# Stepwise editing of a nanobody against a bacterial DUF4177 domain-containing protein

The target was a bacterial DUF4177 domain-containing protein, possibly a single domain of it: MTWEYTQLRFVPKGKSWTGEIEELWLDEKQLISRRHPQHDVTLVGLMNELGQQGWELITYAQPFTGYHGGCYTFKRQIK

The starting nanobody, numbered sequentially rather than by an antibody scheme, was: QVQLVESGGGLVQPGRSLRLSCAASGYTVAGSNMAWYRQAPGKQRELVASISGGGSTKYADSVKGRFTISRDNGKNTVYLQMNSLKPEDTAVYYCNVFHGLYWGQGTQVTVSS

Here is the predicted structure of the unmutated complex.
């Protein structure tokens, strides 16, 4: 069995992780920023979209204590 | 290995209709955010229409009521039905998935007398 991995990194807008997302990356590709805002995107919605592509959530981490945001790591079986 | 292939563009007269297709391979369109953008010469790329994973749709004001985005999960394809075309709709039309993660190469739409 062979696995591939991807990471969803985000910075929420404001203090809530259930609100709008200010910055979003999938791996090295930035998808949401101040230059390219997207207002109807939620963290759970993004996870559901990744789930449709076969991604399973493994873990969550922050790069350091107090970081305003987080990183979710997913795996998927390579056929 | 994700590929998005747009088709259905062409040269048409004002008032006519075109249907654009975006066929996906290596990516499942069901439950996914999909969008159509367009870029006219010398202008920035702009959102035309989007469909959320849940099926909610959004349209630019300039196309509302004339364009319809839809998804066929069985064919793994997203469509843009463009009715009542105007010269200002002339542009290269691109589809993308997952909020801009992957983009197609685009298909030209030219509306001219």
């Amino acid at each position: 069995m062979t696995w591939e991995y991807t990471q969803l990194r985000f910075v929420p807008k404001g203090k809530s992780w259930t609100g709008e997302i200010e910055e979003l990356w999938l791996d090295e590709k930035q998808l949401i920023s101040r230059r390219h805002p997207q207002h109807d995107v939620t963290l759970v919605g993004l996870m559901n979209e990744l789930g449709q592509q076969g991604w399973e959530l493994i873990t969550y981490a922050q790069p350091f204590t107090g970081y305003h945001g987080g990183c979710y790591t997913f795996k998927r079986q390579i056929k | 290995q994700v590929q998005l292939v747009e088709s259905g563009g062409g040269l048409v007269q004002p008032g006519r209709s075109l249907r654009l297709s975006c066929a996906a391979s290596g990516y499942t369109v069901a439950g996914s955010n999909m969008a159509w953008y367009r870029q006219a010469p010398g202008k920035q790329r702009e959102l035309v229409a989007s469909i959320s994973g849940g099926g909610s749709t959004k349209y630019a004001d300039s196309v509302k009521g004339r364009f319809t985005i839809s998804r066929d999960n069985g064919k793994n394809t997203v469509y843009l039905q463009m009715n009542s075309l105007k010269p200002e709709d002339t542009a290269v039309y691109y589809c993308n998935v997952f909020h801009g993660l992957y983009w197609g190469q685009g298909t030209q739409v030219t509306v001219s007398s």

All structures and binding outcomes described here came from structure prediction, and none was measured.

## 1. Positions 27 and 32

Binding with the nanobody edits Tyr27 to Trp and Ser32 to Arg was predicted to worsen greatly. In the parent sequence, these CDR1 residues met the target's helical Gln53, Tyr27 by packing and Ser32 by hydrogen bonding. The variant had no reliable docked structure, possibly because the long arginine did not fit where serine had.

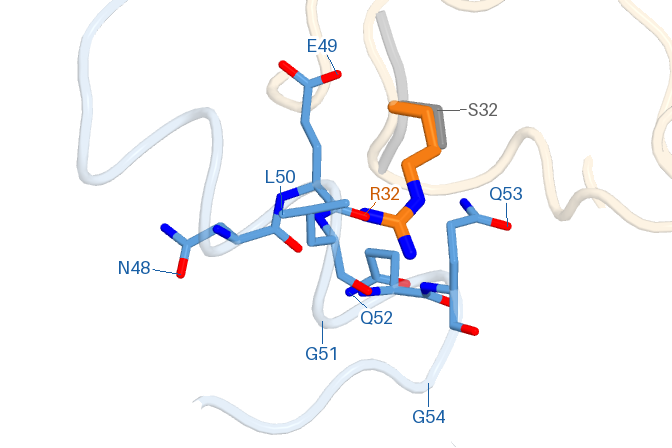
Ser32 to Arg overlaid on the parent's pose near target Glu49, Gln52 and Gln53, with the old side chain gray, the new one orange and target residues blue. Throughout, dashed lines are the polar contacts of just the one model drawn; the discussion ignores those that don't recur across predictions.

## 2. Positions 32 and 99

The variant with Ser32 to Asn and His99 to Gln looked, in prediction, like a far worse binder than the parent sequence. His99, in CDR3, had hydrogen-bonded to target Gln38 and Glu49 and packed against them and Val41. Both replacements could still form hydrogen bonds, yet the complex became uncertain, suggesting that polarity alone was insufficient.

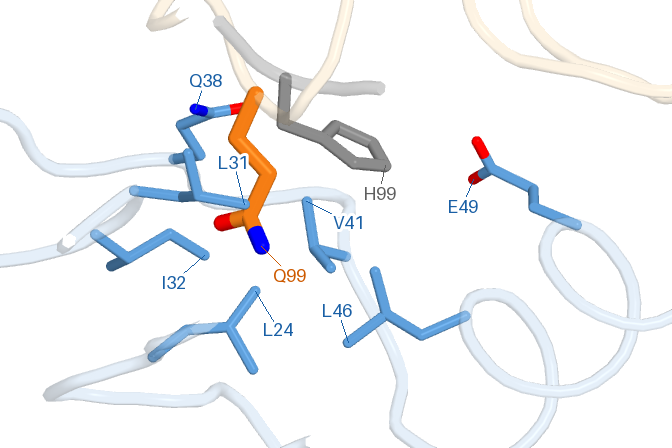
His99 to Gln overlaid on the parent's pose, among target Gln38, Val41, Leu46 and Glu49.

## 3. Positions 27, 28, 31 and 101

With Tyr27 to Arg, Thr28 to Ile, Gly31 to Glu and Leu101 to Phe applied, expected binding was sharply reduced. Gly31 had grazed target Glu49, which a new glutamate might repel, while Leu101 had rested on the target's strand residues Leu26, Lys29 and Leu31. No convincing complex emerged, and the edits could not be judged separately.

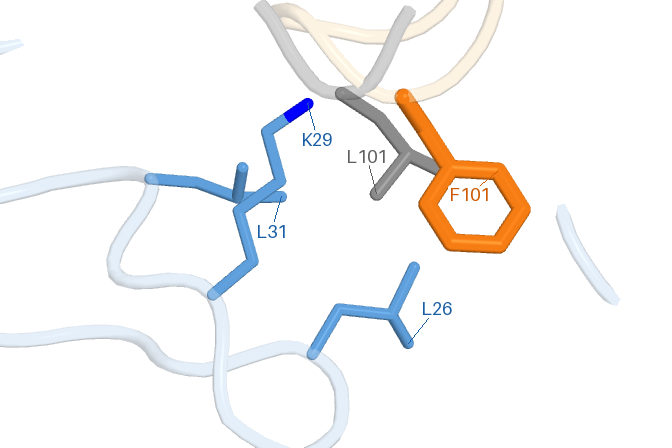
Leu101 to Phe beside target Leu26, Lys29 and Leu31.

## 4. Positions 27 and 98

Binding with Tyr27 to Thr and Phe98 to Leu worsened markedly in the prediction. Phe98 had packed against target Leu26, Leu31, Leu46, Glu49 and Leu50, a mostly hydrophobic patch between strand and helix. Both edits replaced an aromatic ring with a smaller group, and lost packing may explain why the variant could not be placed reliably.

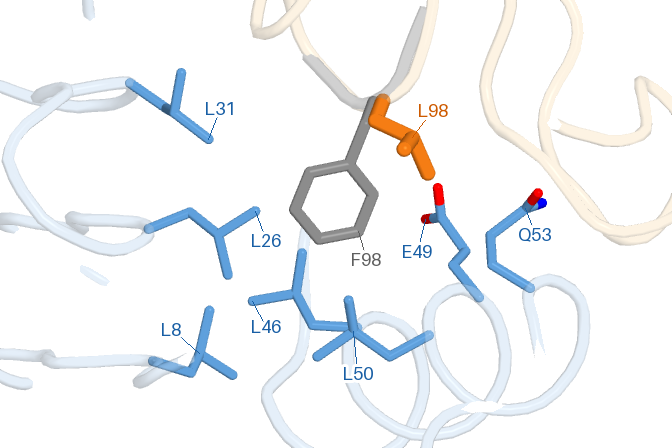
Phe98 to Leu overlaid on the parent's pose, with target Leu26, Leu31, Leu46 and Leu50.

## 5. Positions 31, 98, 99 and 102

The variant carrying Gly31 to Lys, Phe98 to Val, His99 to Ser and Tyr102 to Thr was modelled as a much poorer binder than the parent sequence. Tyr102 had made no consistent contact, but Phe98 and His99 had formed the centre of the interface. Shortening both probably left that surface underfilled, although no dependable structure was available to confirm this.

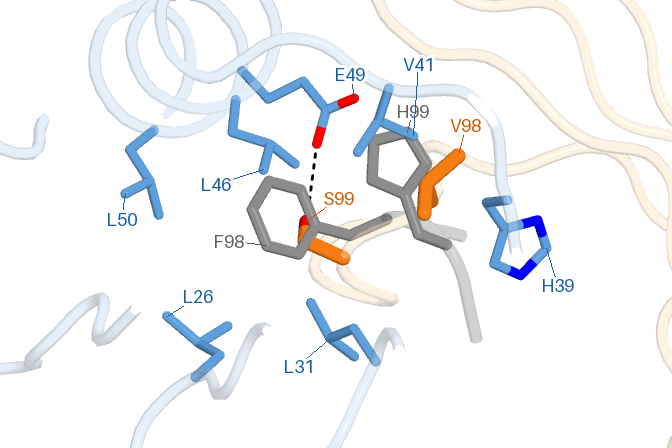
Phe98 to Val and His99 to Ser near target Leu31, Val41, Leu46 and Glu49.

## 6. Positions 28 and 33

With Thr28 to Asn and Asn33 to Arg applied, predicted binding fell steeply. The original residues had formed backbone hydrogen bonds to target Gln53 and Glu49, respectively. Arginine might have paired with that glutamate, but no credible arrangement was found, and the earlier contacts did not explain why.

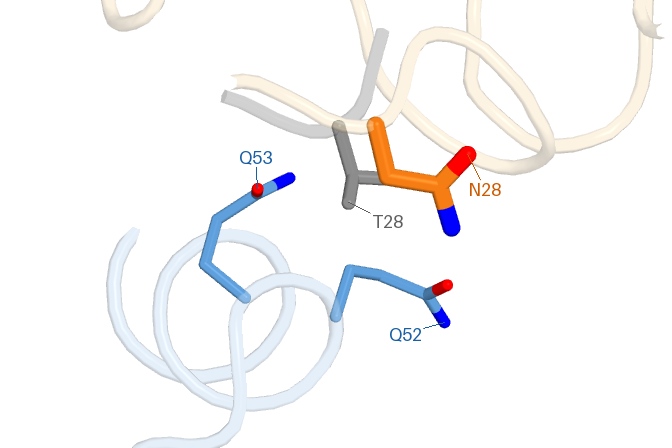
Thr28 to Asn beside target Gln52 and Gln53.

## 7. Positions 27 and 33

Binding with Tyr27 to Trp and Asn33 to His was predicted to improve, and this variant became the parent sequence. Trp27 still packed on target Gln53 and His33 kept the backbone hydrogen bond to Glu49, while the nanobody's Ser32 lost its bond to Gln53. These contacts did not account for the gain, though the larger rings may have covered the helix better. Since Trp27 was tolerated here, Arg32 became the likelier cause of the loss in step 1.

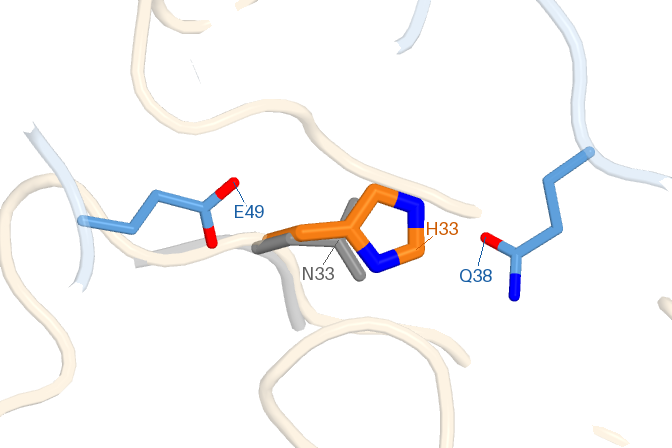
Asn33 to His with target Gln38 and Glu49.

## 8. Positions 30, 32, 100 and 101

The variant with Ala30 to Pro, Ser32 to Pro, Gly100 to Ala and Leu101 to Met looked far weaker than the parent sequence in the model. Ala30, Ser32 and Gly100 had only brushed the target, whereas Leu101 had packed on its strands and made a backbone hydrogen bond to its Lys29. Adding prolines and removing a glycine restricts the backbone, which may have distorted both loops and left the docking uncertain.

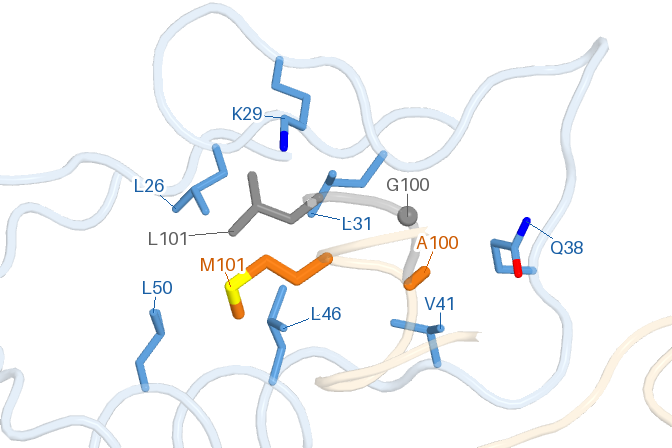
Leu101 to Met and Gly100 to Ala near target Leu26, Lys29 and Leu31.

## 9. Positions 33 and 99

With His33 to Lys and His99 to Ile applied, computed binding was reduced, and the parent sequence was kept. Lys33 preserved the backbone bond to target Glu49 without forming a salt bridge. Ile99 packed on target Leu31, Ile32, Gln38 and Leu46, but gave up histidine's hydrogen bonds to Gln38 and Glu49 and its contact with Val41. The new packing apparently did not offset these losses or that of the ring at position 33.

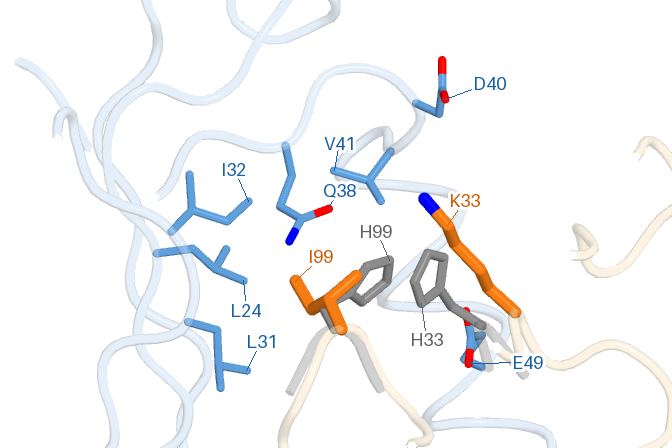
His99 to Ile and His33 to Lys among target Leu31, Ile32, Gln38 and Glu49.

## 10. Positions 52 and 99

Binding with Ser52 to Asn and His99 to Tyr improved in the prediction, and both edits were carried forward. Position 52, in CDR2, made no stable contact before or after. Tyr99 lost the hydrogen bonds to target Gln38, but still bonded to Glu49, packed on Gln38 and Val41, and now reached Leu46. Its larger ring plausibly suited this partly hydrophobic site, although a contribution from Asn52 could not be excluded.

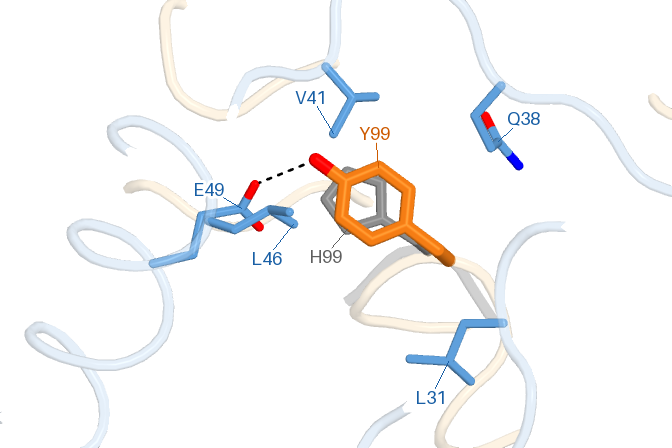
His99 to Tyr among target Gln38, Val41, Leu46 and Glu49.

## 11. Positions 30, 31, 99 and 101

The variant combining Ala30 to Leu, Gly31 to Asn, Tyr99 to Asp and Leu101 to Val was predicted to bind far less well than the parent sequence, and had no trustworthy docked model. Aspartate would have replaced the ring against target Val41 and Leu46 with a negative charge close to Glu49. The shorter Val101 might also have fallen short of target Leu26 and Leu31.

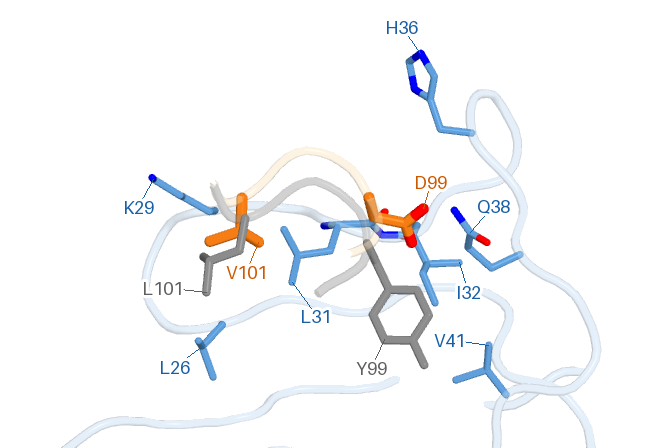
Tyr99 to Asp and Leu101 to Val overlaid on the parent's pose, near target Leu26, Leu31, Gln38 and Val41.

## 12. Positions 28, 32, 50 and 99

With Thr28 to Ile, Ser32 to Gly, Ser50 to Arg and Tyr99 to Leu applied, predicted binding was enhanced, and the variant became the parent sequence. Ile28 kept the backbone bond to target Gln53 and added packing on Gln52, while Gly32, like serine, only skimmed Glu49. In CDR2, where Ser50 had made no lasting contact, Arg50 hydrogen-bonded to the backbone of target His39 and formed a salt bridge with Asp40, displacing the nanobody's Lys58 as its partner.

Leu99 gave up tyrosine's contacts with target Glu49 but packed on Ile32, Gln38, Val41 and Leu46. Elsewhere, Trp27 gained a hydrogen bond and packing with target Glu49, His33 packed on Gly45, and Leu101 lost touch with Leu31. A hydrogen bond from position 99 thus seemed dispensable in this setting, though no edit could be credited alone.

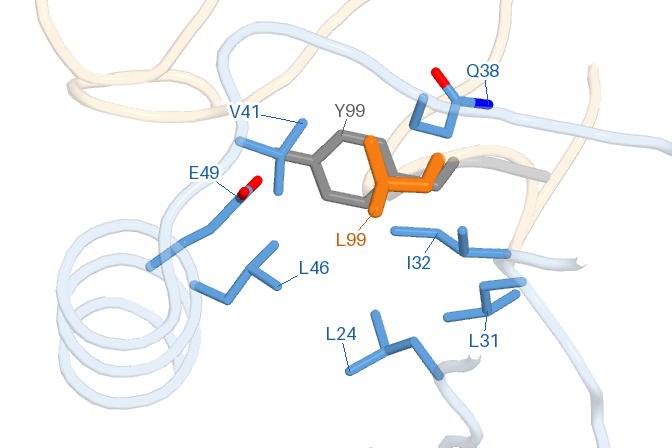
Tyr99 to Leu among target Ile32, Gln38, Val41 and Leu46.

## 13. Positions 26 and 27

Binding with Gly26 to His and Trp27 to Ser was expected to worsen severely. Gly26 had lain at the edge of target Gln53, while Trp27 had packed on Glu49 and Gln53 and hydrogen-bonded to the former. Serine could hardly cover the same stretch of helix, a likely reason that no well-defined complex was obtained.

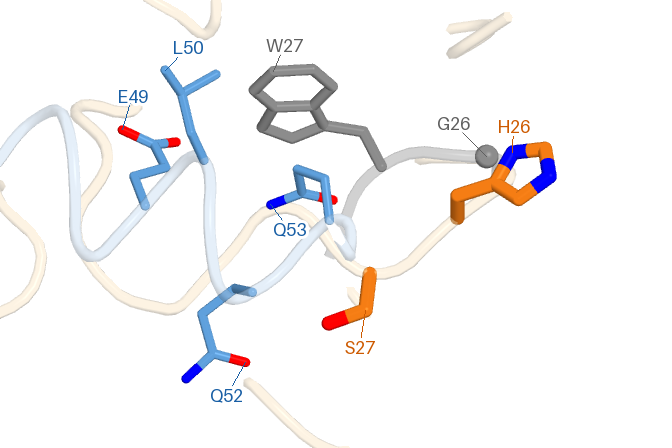
Trp27 to Ser and Gly26 to His overlaid on the parent's pose, beside target Glu49 and Gln53.

## 14. Positions 30 and 56

The variant with Ala30 to Arg and Ser56 to Tyr looked like a much worse binder than the parent sequence when modelled, and its position on the target was uncertain. Ala30 had scarcely touched target Gln52, and Ser56, in CDR2, had no regular partner. These sparse contacts left the loss unexplained.

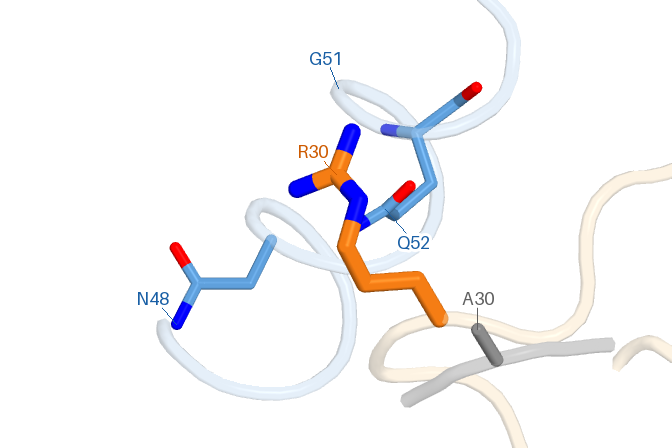
Ala30 to Arg overlaid on the parent's pose, near target Asn48, Gly51 and Gln52.

## 15. Positions 33 and 98

With His33 to Tyr and Phe98 to Tyr applied, computed binding was greatly reduced, and no reliable complex remained. His33 had packed on target Val41, Gly45 and Leu46 and bonded to Glu49 through both backbone and side chain. Tyrosine may have been too large there, while at position 98 it would have pushed a polar hydroxyl toward the target's leucines.

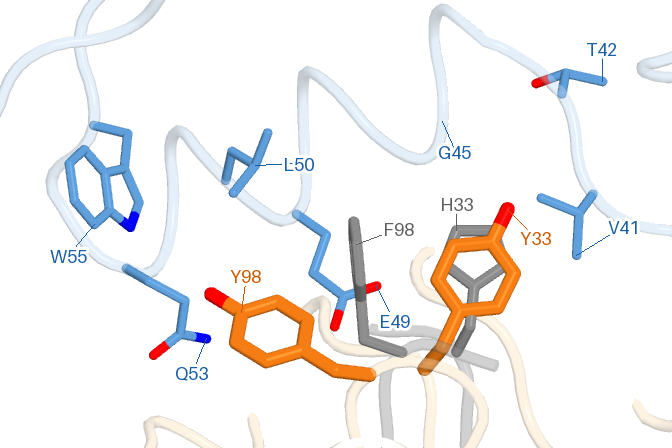
Phe98 to Tyr and His33 to Tyr near target Val41, Gly45, Glu49 and Leu50.

## 16. Positions 32 and 101

Binding with Gly32 to Tyr and Leu101 to Phe was predicted to deteriorate sharply. Gly32 had sat lightly against target Glu49, and Leu101 had packed on Leu26. The docking became unreliable, perhaps through crowding, since every residue larger than serine at position 32 had accompanied a large loss.

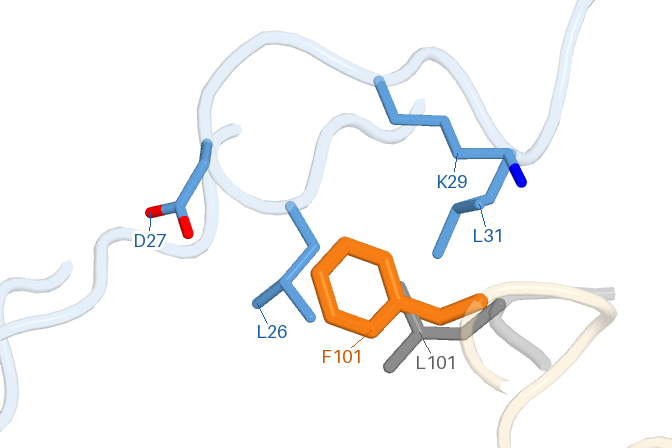
Leu101 to Phe beside target Leu26, Asp27, Lys29 and Leu31.

## 17. Positions 30 and 101

The variant with Ala30 to Met and Leu101 to Ile was modelled as far inferior to the parent sequence, with no credible placement on the target. Isoleucine matches leucine in size but branches nearer the backbone, which may have spoiled the packing on target Leu26. Methionine near target Gln52 was equally suspect, as no replacement of Ala30 had fared well.

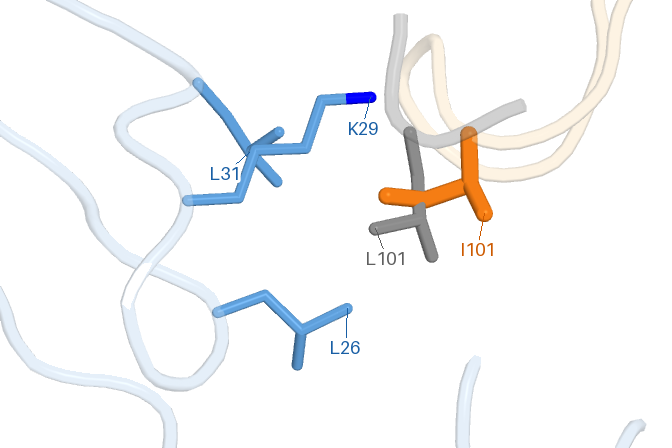
Leu101 to Ile beside target Leu26, Lys29 and Leu31.

## 18. Positions 99 and 101

With Leu99 to Ala and Leu101 to Phe applied, expected binding dropped heavily and the complex was poorly defined. Alanine was probably too short to retain leucine's packing on target Ile32, Gln38, Val41 and Leu46, and a ring facing Leu26 evidently did not compensate.

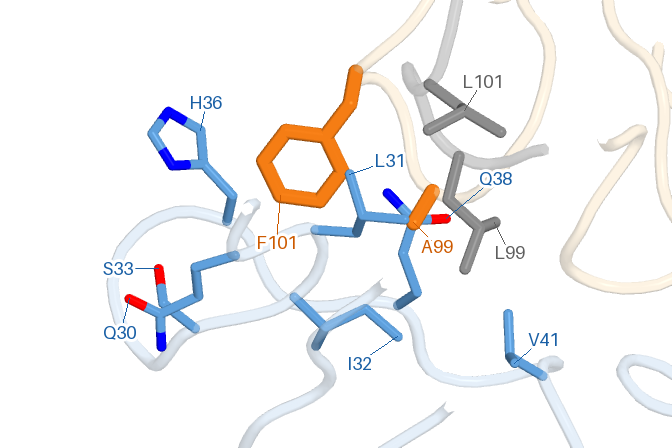
Leu99 to Ala and Leu101 to Phe near target Leu31, Ile32, Gln38 and Val41.

## 19. Positions 27, 98, 99 and 100

Binding with Trp27 to Leu, Phe98 to Ala, Leu99 to His and Gly100 to Trp worsened drastically in the prediction, leaving no dependable structure. The edits removed the rings that had covered the target's helix and leucine patch, and added bulk where Gly100 had made a backbone hydrogen bond to target Lys29. Histidine had been tolerated at position 99 earlier, so the other edits were the likelier causes.

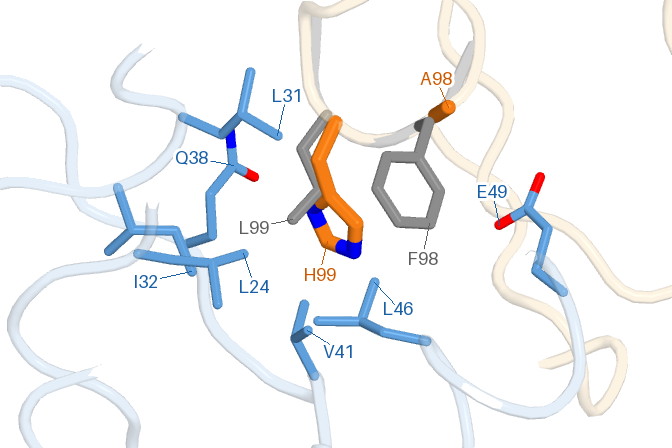
Leu99 to His and Phe98 to Ala overlaid on the parent's pose, among target Leu31, Val41, Leu46 and Glu49.

## The final design and the target's preferences

The best design, reached in step 12, had the sequence: QVQLVESGGGLVQPGRSLRLSCAASGWIVAGGHMAWYRQAPGKQRELVARINGGGSTKYADSVKGRFTISRDNGKNTVYLQMNSLKPEDTAVYYCNVFLGLYWGQGTQVTVSS

It carried Trp27, Ile28, Gly32, His33, Arg50, Asn52 and Leu99, and was predicted to bind far better than the starting nanobody, through a confidently modelled interface.

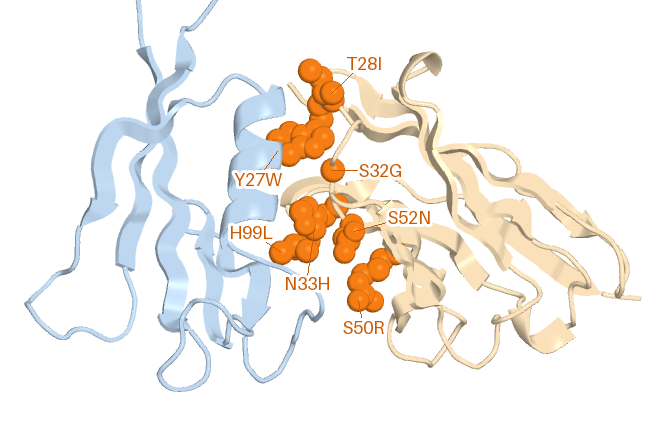
The final complex, with the target pale blue, the nanobody pale orange and side chains that differ from the start as orange spheres.

Because edits were never tested singly, the preferences at individual positions remained inferences. In CDR3, the predictions favored Phe98 on the patch of target Leu26, Leu31, Leu46 and Leu50, a sizeable uncharged residue such as Leu99 against Ile32, Val41 and Leu46, and Gly100 and Leu101 beside Lys29 and Leu26. In CDR1, they favored Trp27 and His33 packing along the target's helix and hydrogen-bonding to its Glu49, with Ile28 against Gln52. In CDR2, they favored the positive Arg50 opposite target Asp40, with Asn52, which bonded to that residue's backbone in the final model.

The predictions disfavored variants that replaced Phe98 or Leu101, even conservatively, removed the aromatic ring at position 27, or put a small or acidic residue at 99. They also went against long basic residues or tyrosine at 33, and against enlarging the small residues at 30, 31, 32 and 100.